# Antibody Fv designs against ferredoxin

The target is ferredoxin: MKVTLIPERCIACGLCQTYSDLFDYHDNGIVKFYQDDQLLAKEVESQPEILEAIKNCPTRALLKD

The starting Fv, numbered sequentially along each chain: VH: EVKLQESGPGLVAPSQSLSITCTVSGFSLTKYGVNWVRQPPGKGLEWLGMIRLRGTTLYNSALKSRLSISKDNSKSQVFLKMNSLQTDDTARYYCARDGSRDQPGAMDYWGQGTSVTVSS VL: DIELTQSPASLAVSLGQRATISCRASKSIEDNGIKLLFWYQQKPGQPPKLLIYLASNRASGVPDRFWGSGSGTDFTLNIHPVEEEDAATYYCQHRWGRPGTFGAGTKLEIK

All structures here are computed, and every statement about binding rests on a prediction of interface quality rather than on a measurement.

## CDR-L1, CDR-H2 and CDR-L3

Modeling suggests that, upon substitution of I to T at position 34 of VL, the binder loses affinity for the target. The comparison is always with the template, the best design so far, which here is the starting Fv. VL I34, in CDR-L1, rests against the target's N56 and P58. With threonine the complex cannot be placed reliably, so the new contacts are unknown. A smaller, more polar side chain is probably a poorer partner for the nonpolar proline ring.

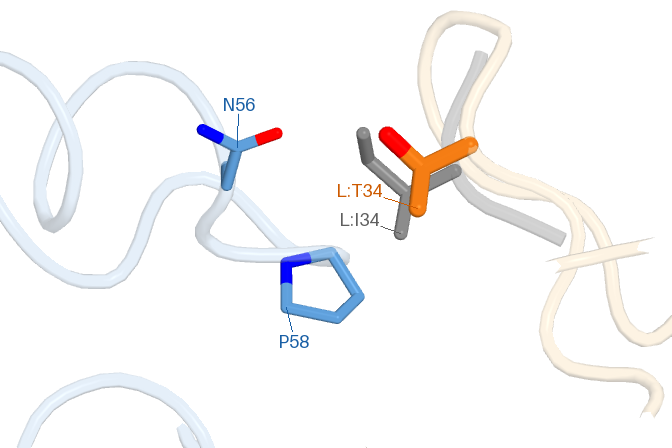
I to T at VL position 34, overlaid on the template's pose near N56 and P58, with the old side chain in gray, the new one in orange and target residues in blue. Here and below, any dashes link polar atoms that lie close in one sampled model; the text follows the consensus of the predictions, so the two can differ.

Predicted affinity following R to S at position 54 of VH, with the template as reference, decreases sharply. VH R54, in CDR-H2, forms a salt bridge with the target's D21, hydrogen bonds to the backbone of D21 and F23, and lies against D24 and Y34. The serine design has no dependable binding geometry. Serine is presumably too short to span this patch.

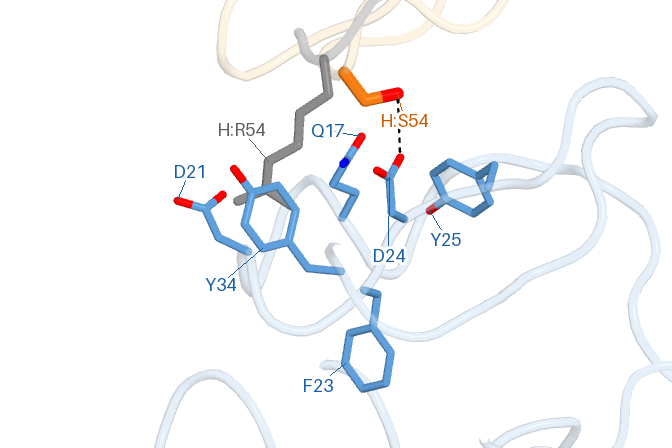
R to S at VH position 54, with target residues including D21, F23, D24 and Y34.

What W to D at position 96 of VL does to predicted binding is weaken it greatly. VL W96, in CDR-L3, sets its indole against the target's loop residues I11 and T59. Aspartate leaves the pose uncertain. It removes a broad nonpolar surface and puts a charge where isoleucine was the neighbor, and either could account for the loss.

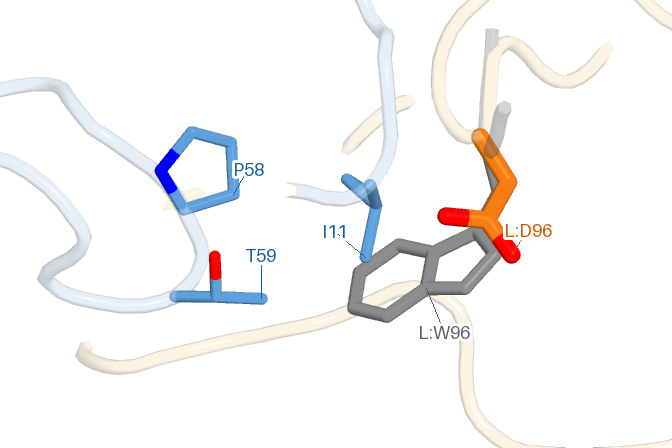
W to D at VL position 96, overlaid on the template's pose near the target's I11, P58 and T59.

The change from L to A at position 36 of VL seems to hurt in the model. VL L36 is another CDR-L1 side chain touching the target's P58. No trustworthy arrangement emerges with alanine, whose methyl group probably falls short of the proline. Together with the result at VL position 34, this suggests that P58 is best covered by sizeable nonpolar groups.

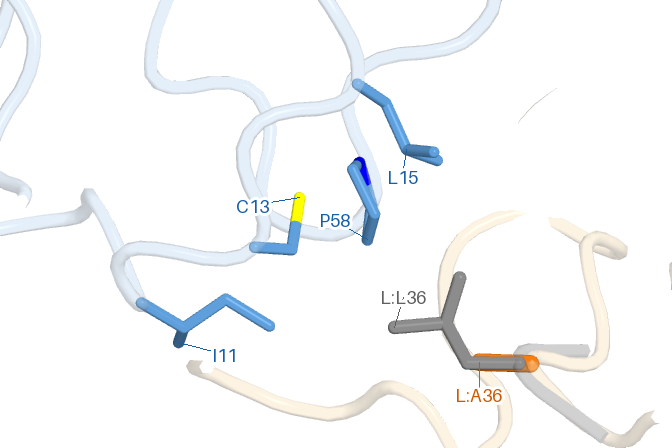
L to A at VL position 36, overlaid on the template's pose near the target's I11, C13, L15 and P58.

## CDR-H3, CDR-L1 and CDR-H2

Put simply, R to D at position 101 of VH is predicted to make the binder stick less tightly. VH R101, in CDR-H3, lies along the target's helical residues T18 and Y19. Aspartate only grazes T18 and no longer reaches Y19. Lost reach is a likely cause, and a negative charge may also sit poorly near the target's E49.

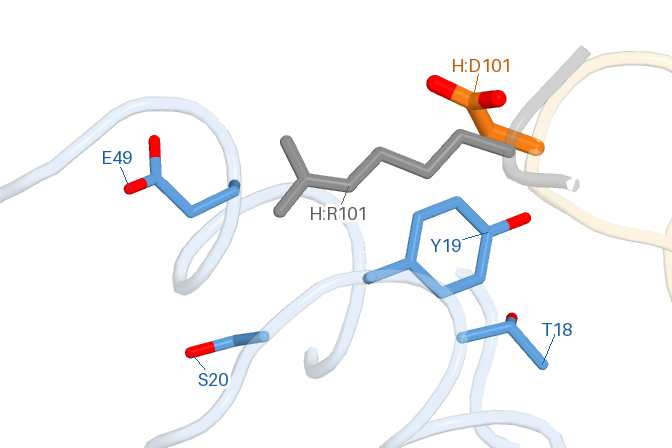
R to D at VH position 101, with the target's T18, Y19, S20 and E49.

Modeling suggests that, with I to Q at position 34 of VL, the binder loses affinity. The template's isoleucine meets the target's N56 and P58, whereas the glutamine design does not settle into a reliable pose. Glutamine is longer than threonine and also falls behind, which points to nonpolar character or shape, more than length, as what this spot needs.

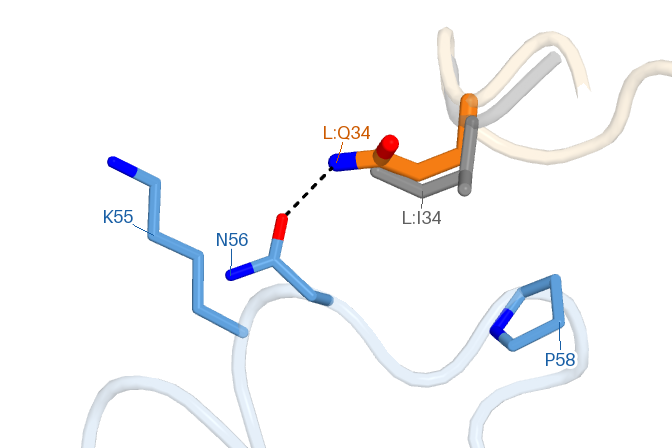
I to Q at VL position 34, with the target's K55, N56 and P58.

Relative to the template, computed affinity following R to N at position 54 of VH decreases, though less steeply than with serine. The resulting pose is too uncertain to read contacts from. Asparagine can donate hydrogen bonds, but it probably cannot reach the target's D21 backbone while also covering D24 and Y34, as arginine does. None of the substitutions so far is carried forward.

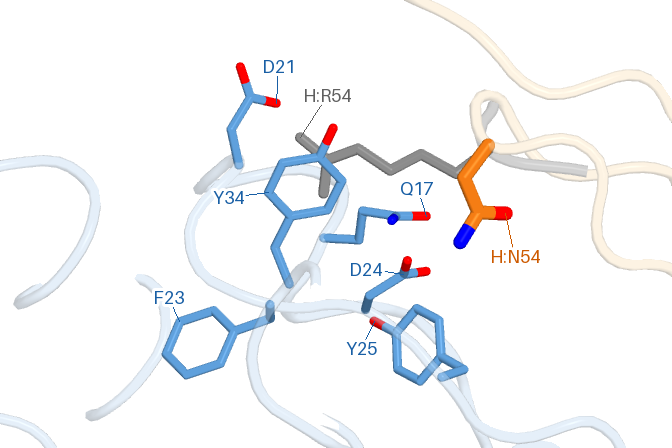
R to N at VH position 54, overlaid on the template's pose near target residues including D21, F23, D24 and Y34.

## CDR-H2 along target residues 12 to 34

What R to Y at position 52 of VH does to modeled binding is strengthen it. The arginine hydrogen bonds to the backbone of the target's A12 and leans on Y25. Tyrosine gives up that bond, keeps Y25 and adds contact with G14. Glycine has no side chain, so a flat ring can approach its backbone closely, which may explain the gain.

Nearby, VH T56 gains a hydrogen bond to the backbone of the target's Y25, and VL R95 now presses against C13, suggesting a closer overall fit. This design becomes the template.

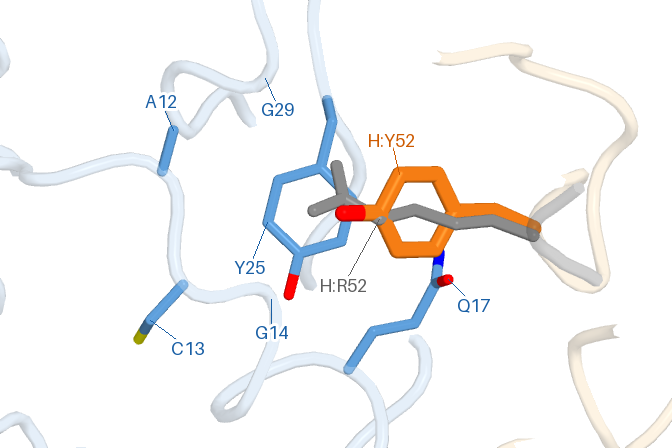
R to Y at VH position 52, with target residues including A12, G14, Q17 and Y25.

The change from R to I at position 54 of VH seems to hurt the predicted binding badly. In the new template, arginine still has its salt bridge and backbone hydrogen bond with the target's D21, and still covers D24 and Y34. With isoleucine, the binder's placement is unresolved. A short, branched side chain with no hydrogen bond donor appears unsuited to this polar patch, so VH R54 stays.

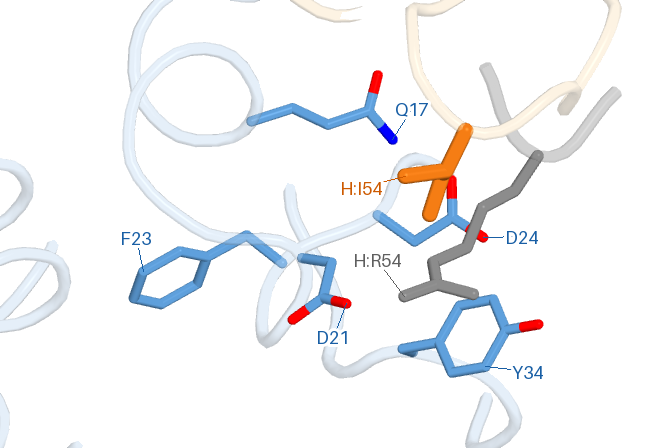
R to I at VH position 54, with target residues including D21, D24 and Y34.

Put simply, L to K at position 53 of VH makes the binder stick much more tightly in the prediction. Leucine only touches the target's Q17. Lysine keeps that contact, hydrogen bonds to the Q17 backbone and forms a salt bridge with D21. Its hydrocarbon stem seems to do the work of leucine while its charged tip reaches polar partners that leucine cannot use. The template now carries VH Y52 and K53.

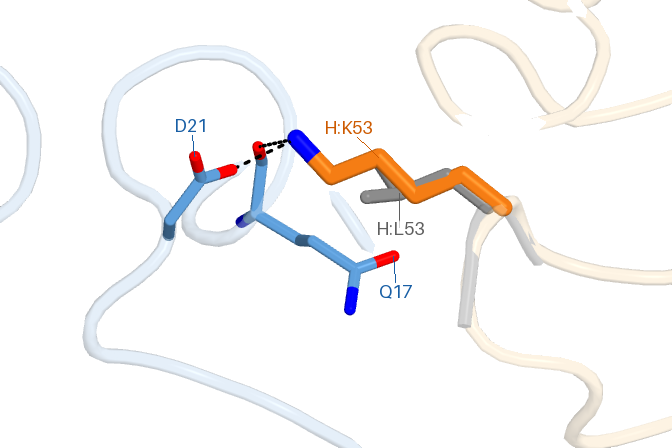
L to K at VH position 53, with the target's Q17 and D21.

## CDR-H3 and CDR-L3

Modeling suggests that, upon S to G at position 100 of VH, the binder roughly retains its affinity. Both residues only brush the target's T18, so the serine side chain in CDR-H3 probably contributes little. Elsewhere, VH R54 loses its close packing against the target's D21, without an evident cost. The template keeps serine.

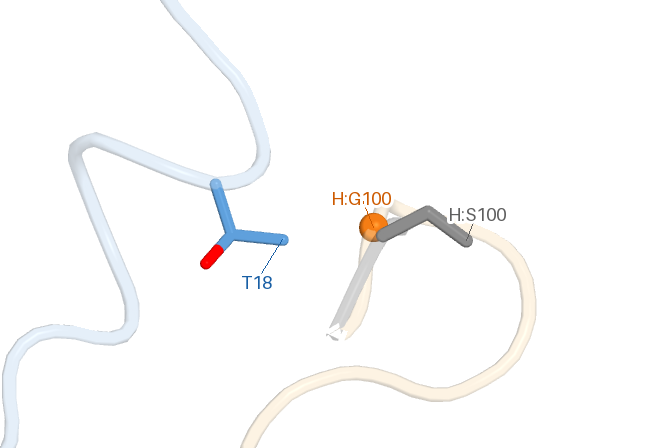
S to G at VH position 100, with the target's T18.

Predicted affinity following R to K at position 95 of VL is about maintained against the template. VL R95, in CDR-L3, touches the target's C13 and hydrogen bonds to its backbone. Lysine makes only glancing contact with I11 and C13. The contacts do not explain why this costs so little, though the hydrogen bond may simply be dispensable. Arginine stays.

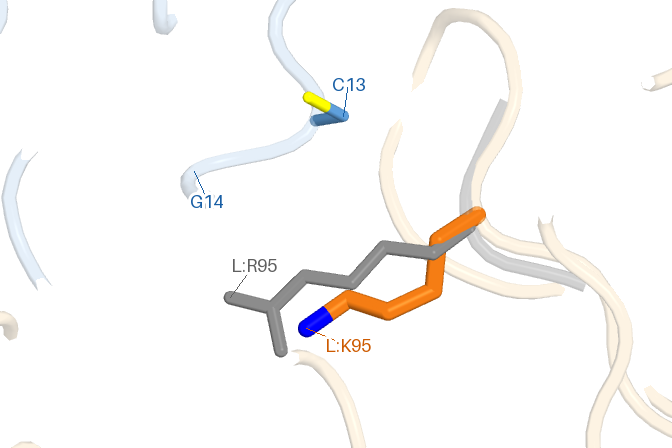
R to K at VL position 95, with the target's C13 and G14.

What D to E at position 98 of VH does to computed binding is leave it much as it is. Neither residue makes lasting contact with the target from this CDR-H3 position. The substitution keeps the charge and adds one methylene group, so there is little for the interface to respond to. It is not carried forward.

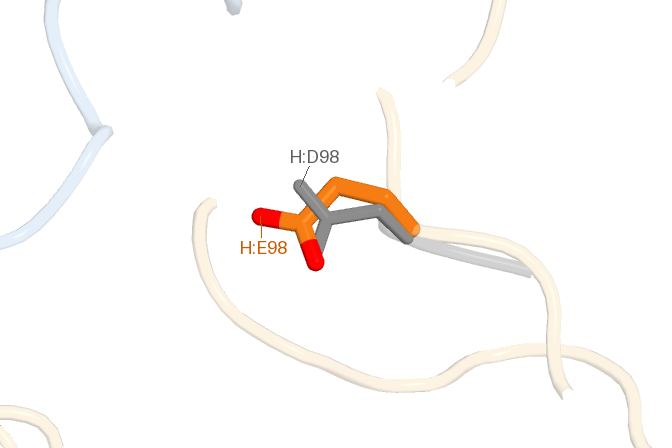
D to E at VH position 98, with no target residue near enough to be drawn.

The change from R to K at position 101 of VH seems to do next to nothing in the model. In the current template, arginine lies against the target's Y19 and forms a salt bridge with E52. Lysine lacks that bridge but contacts both T18 and Y19. Set beside the aspartate design, this suggests that a long, positive side chain reaching Y19 matters more than a particular ion pair. The template keeps arginine.

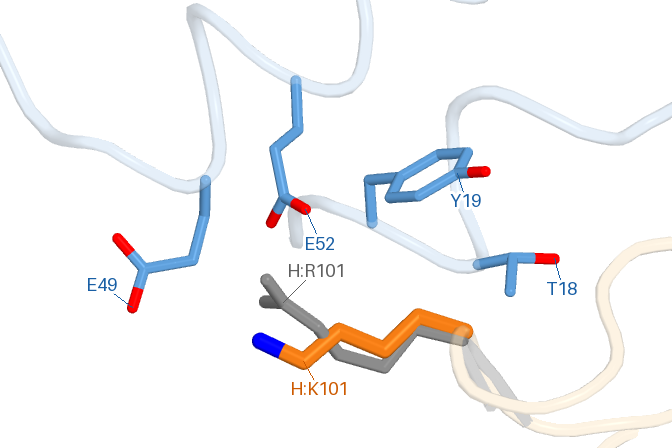
R to K at VH position 101, with the target's T18, Y19, E49 and E52.

## CDR-H2 near target residues D21 and Y25

Put simply, R to Y at position 54 of VH is expected to make the binder stick more tightly. Tyrosine loses arginine's salt bridge with the target's D21 and its hydrogen bond to Y34. It keeps the hydrogen bond to the D21 backbone and the packing against D21, D24 and Y34. VH R101 also regains contact with the target's T18.

Unlike serine, asparagine and isoleucine, tyrosine shares arginine's long reach and ends in a hydrogen bond donor, and its rigid ring may fit the patch better. VH K53 already pairs with the target's D21, which may make a charge at position 54 unnecessary, although tyrosine is not tested without that lysine. This design becomes the template.

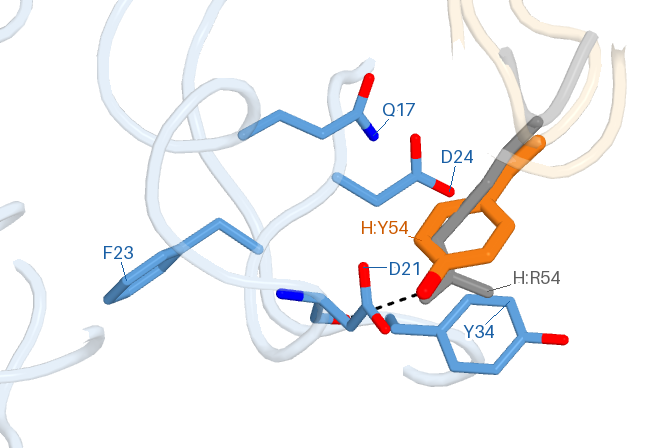
R to Y at VH position 54, with target residues including D21, D24 and Y34.

Modeling suggests that, upon Y to I at position 52 of VH, the binder loses a great deal of affinity. In the template, tyrosine spans the target's G14, Q17 and Y25. Isoleucine holds on to Y25 alone, and the neighboring VH K53 loses its hydrogen bond to the Q17 backbone. The ring therefore seems both to cover the surface and to help position the lysine, which a compact nonpolar group does not do. VH Y52 stays.

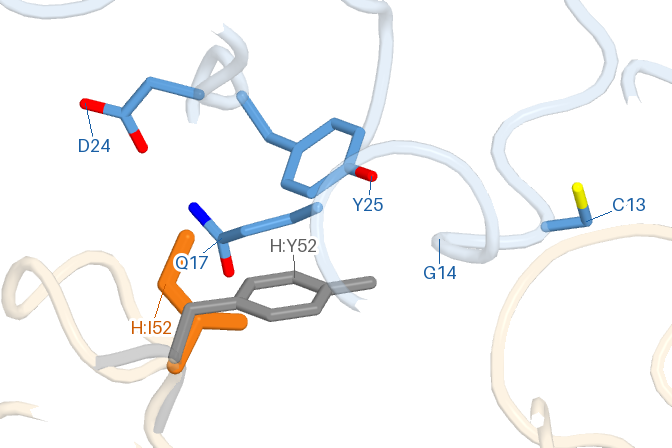
Y to I at VH position 52, with target residues including G14, Q17 and Y25.

## The whole interface

The best design overall carries three adjacent VH substitutions in CDR-H2: R to Y at position 52, L to K at position 53 and R to Y at position 54. It is predicted to bind far better than the starting Fv, and its interface is modeled with confidence.

Its sequence is: VH: EVKLQESGPGLVAPSQSLSITCTVSGFSLTKYGVNWVRQPPGKGLEWLGMIYKYGTTLYNSALKSRLSISKDNSKSQVFLKMNSLQTDDTARYYCARDGSRDQPGAMDYWGQGTSVTVSS VL: DIELTQSPASLAVSLGQRATISCRASKSIEDNGIKLLFWYQQKPGQPPKLLIYLASNRASGVPDRFWGSGSGTDFTLNIHPVEEEDAATYYCQHRWGRPGTFGAGTKLEIK

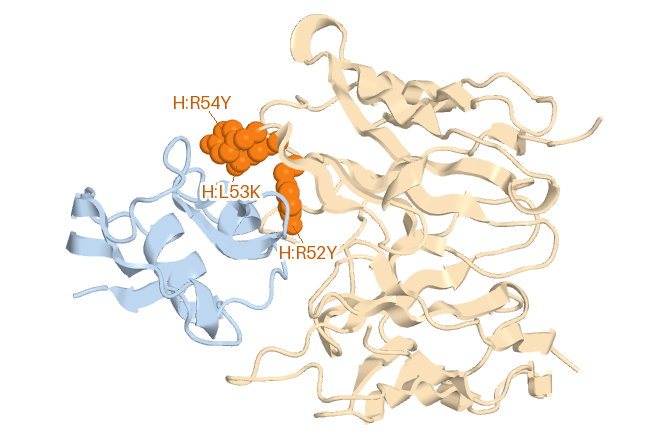
The final complex, with the target in pale blue, the binder in pale orange and the side chains that differ from the start as orange spheres.

On the VH side, the predictions favor an aromatic ring at position 52 across the target's G14, Q17 and Y25, and a lysine at position 53 that reaches the Q17 backbone and D21. Position 54 does best with a long side chain that hydrogen bonds to the D21 backbone while covering D24 and Y34, with tyrosine ahead of arginine when lysine is next door. Position 101 favors arginine or lysine along the target's T18 and Y19, near the acidic E49 and E52.

On the VL side, they favor isoleucine at position 34 and leucine at position 36 around the target's P58, and tryptophan at position 96 against I11 and T59. Conservative substitutions at VL position 95 and VH positions 98 and 100 make little predicted difference. The predictions argue against short side chains at VH position 54, isoleucine at VH position 52, smaller or polar replacements around the target's P58, and aspartate at VH position 101 or VL position 96.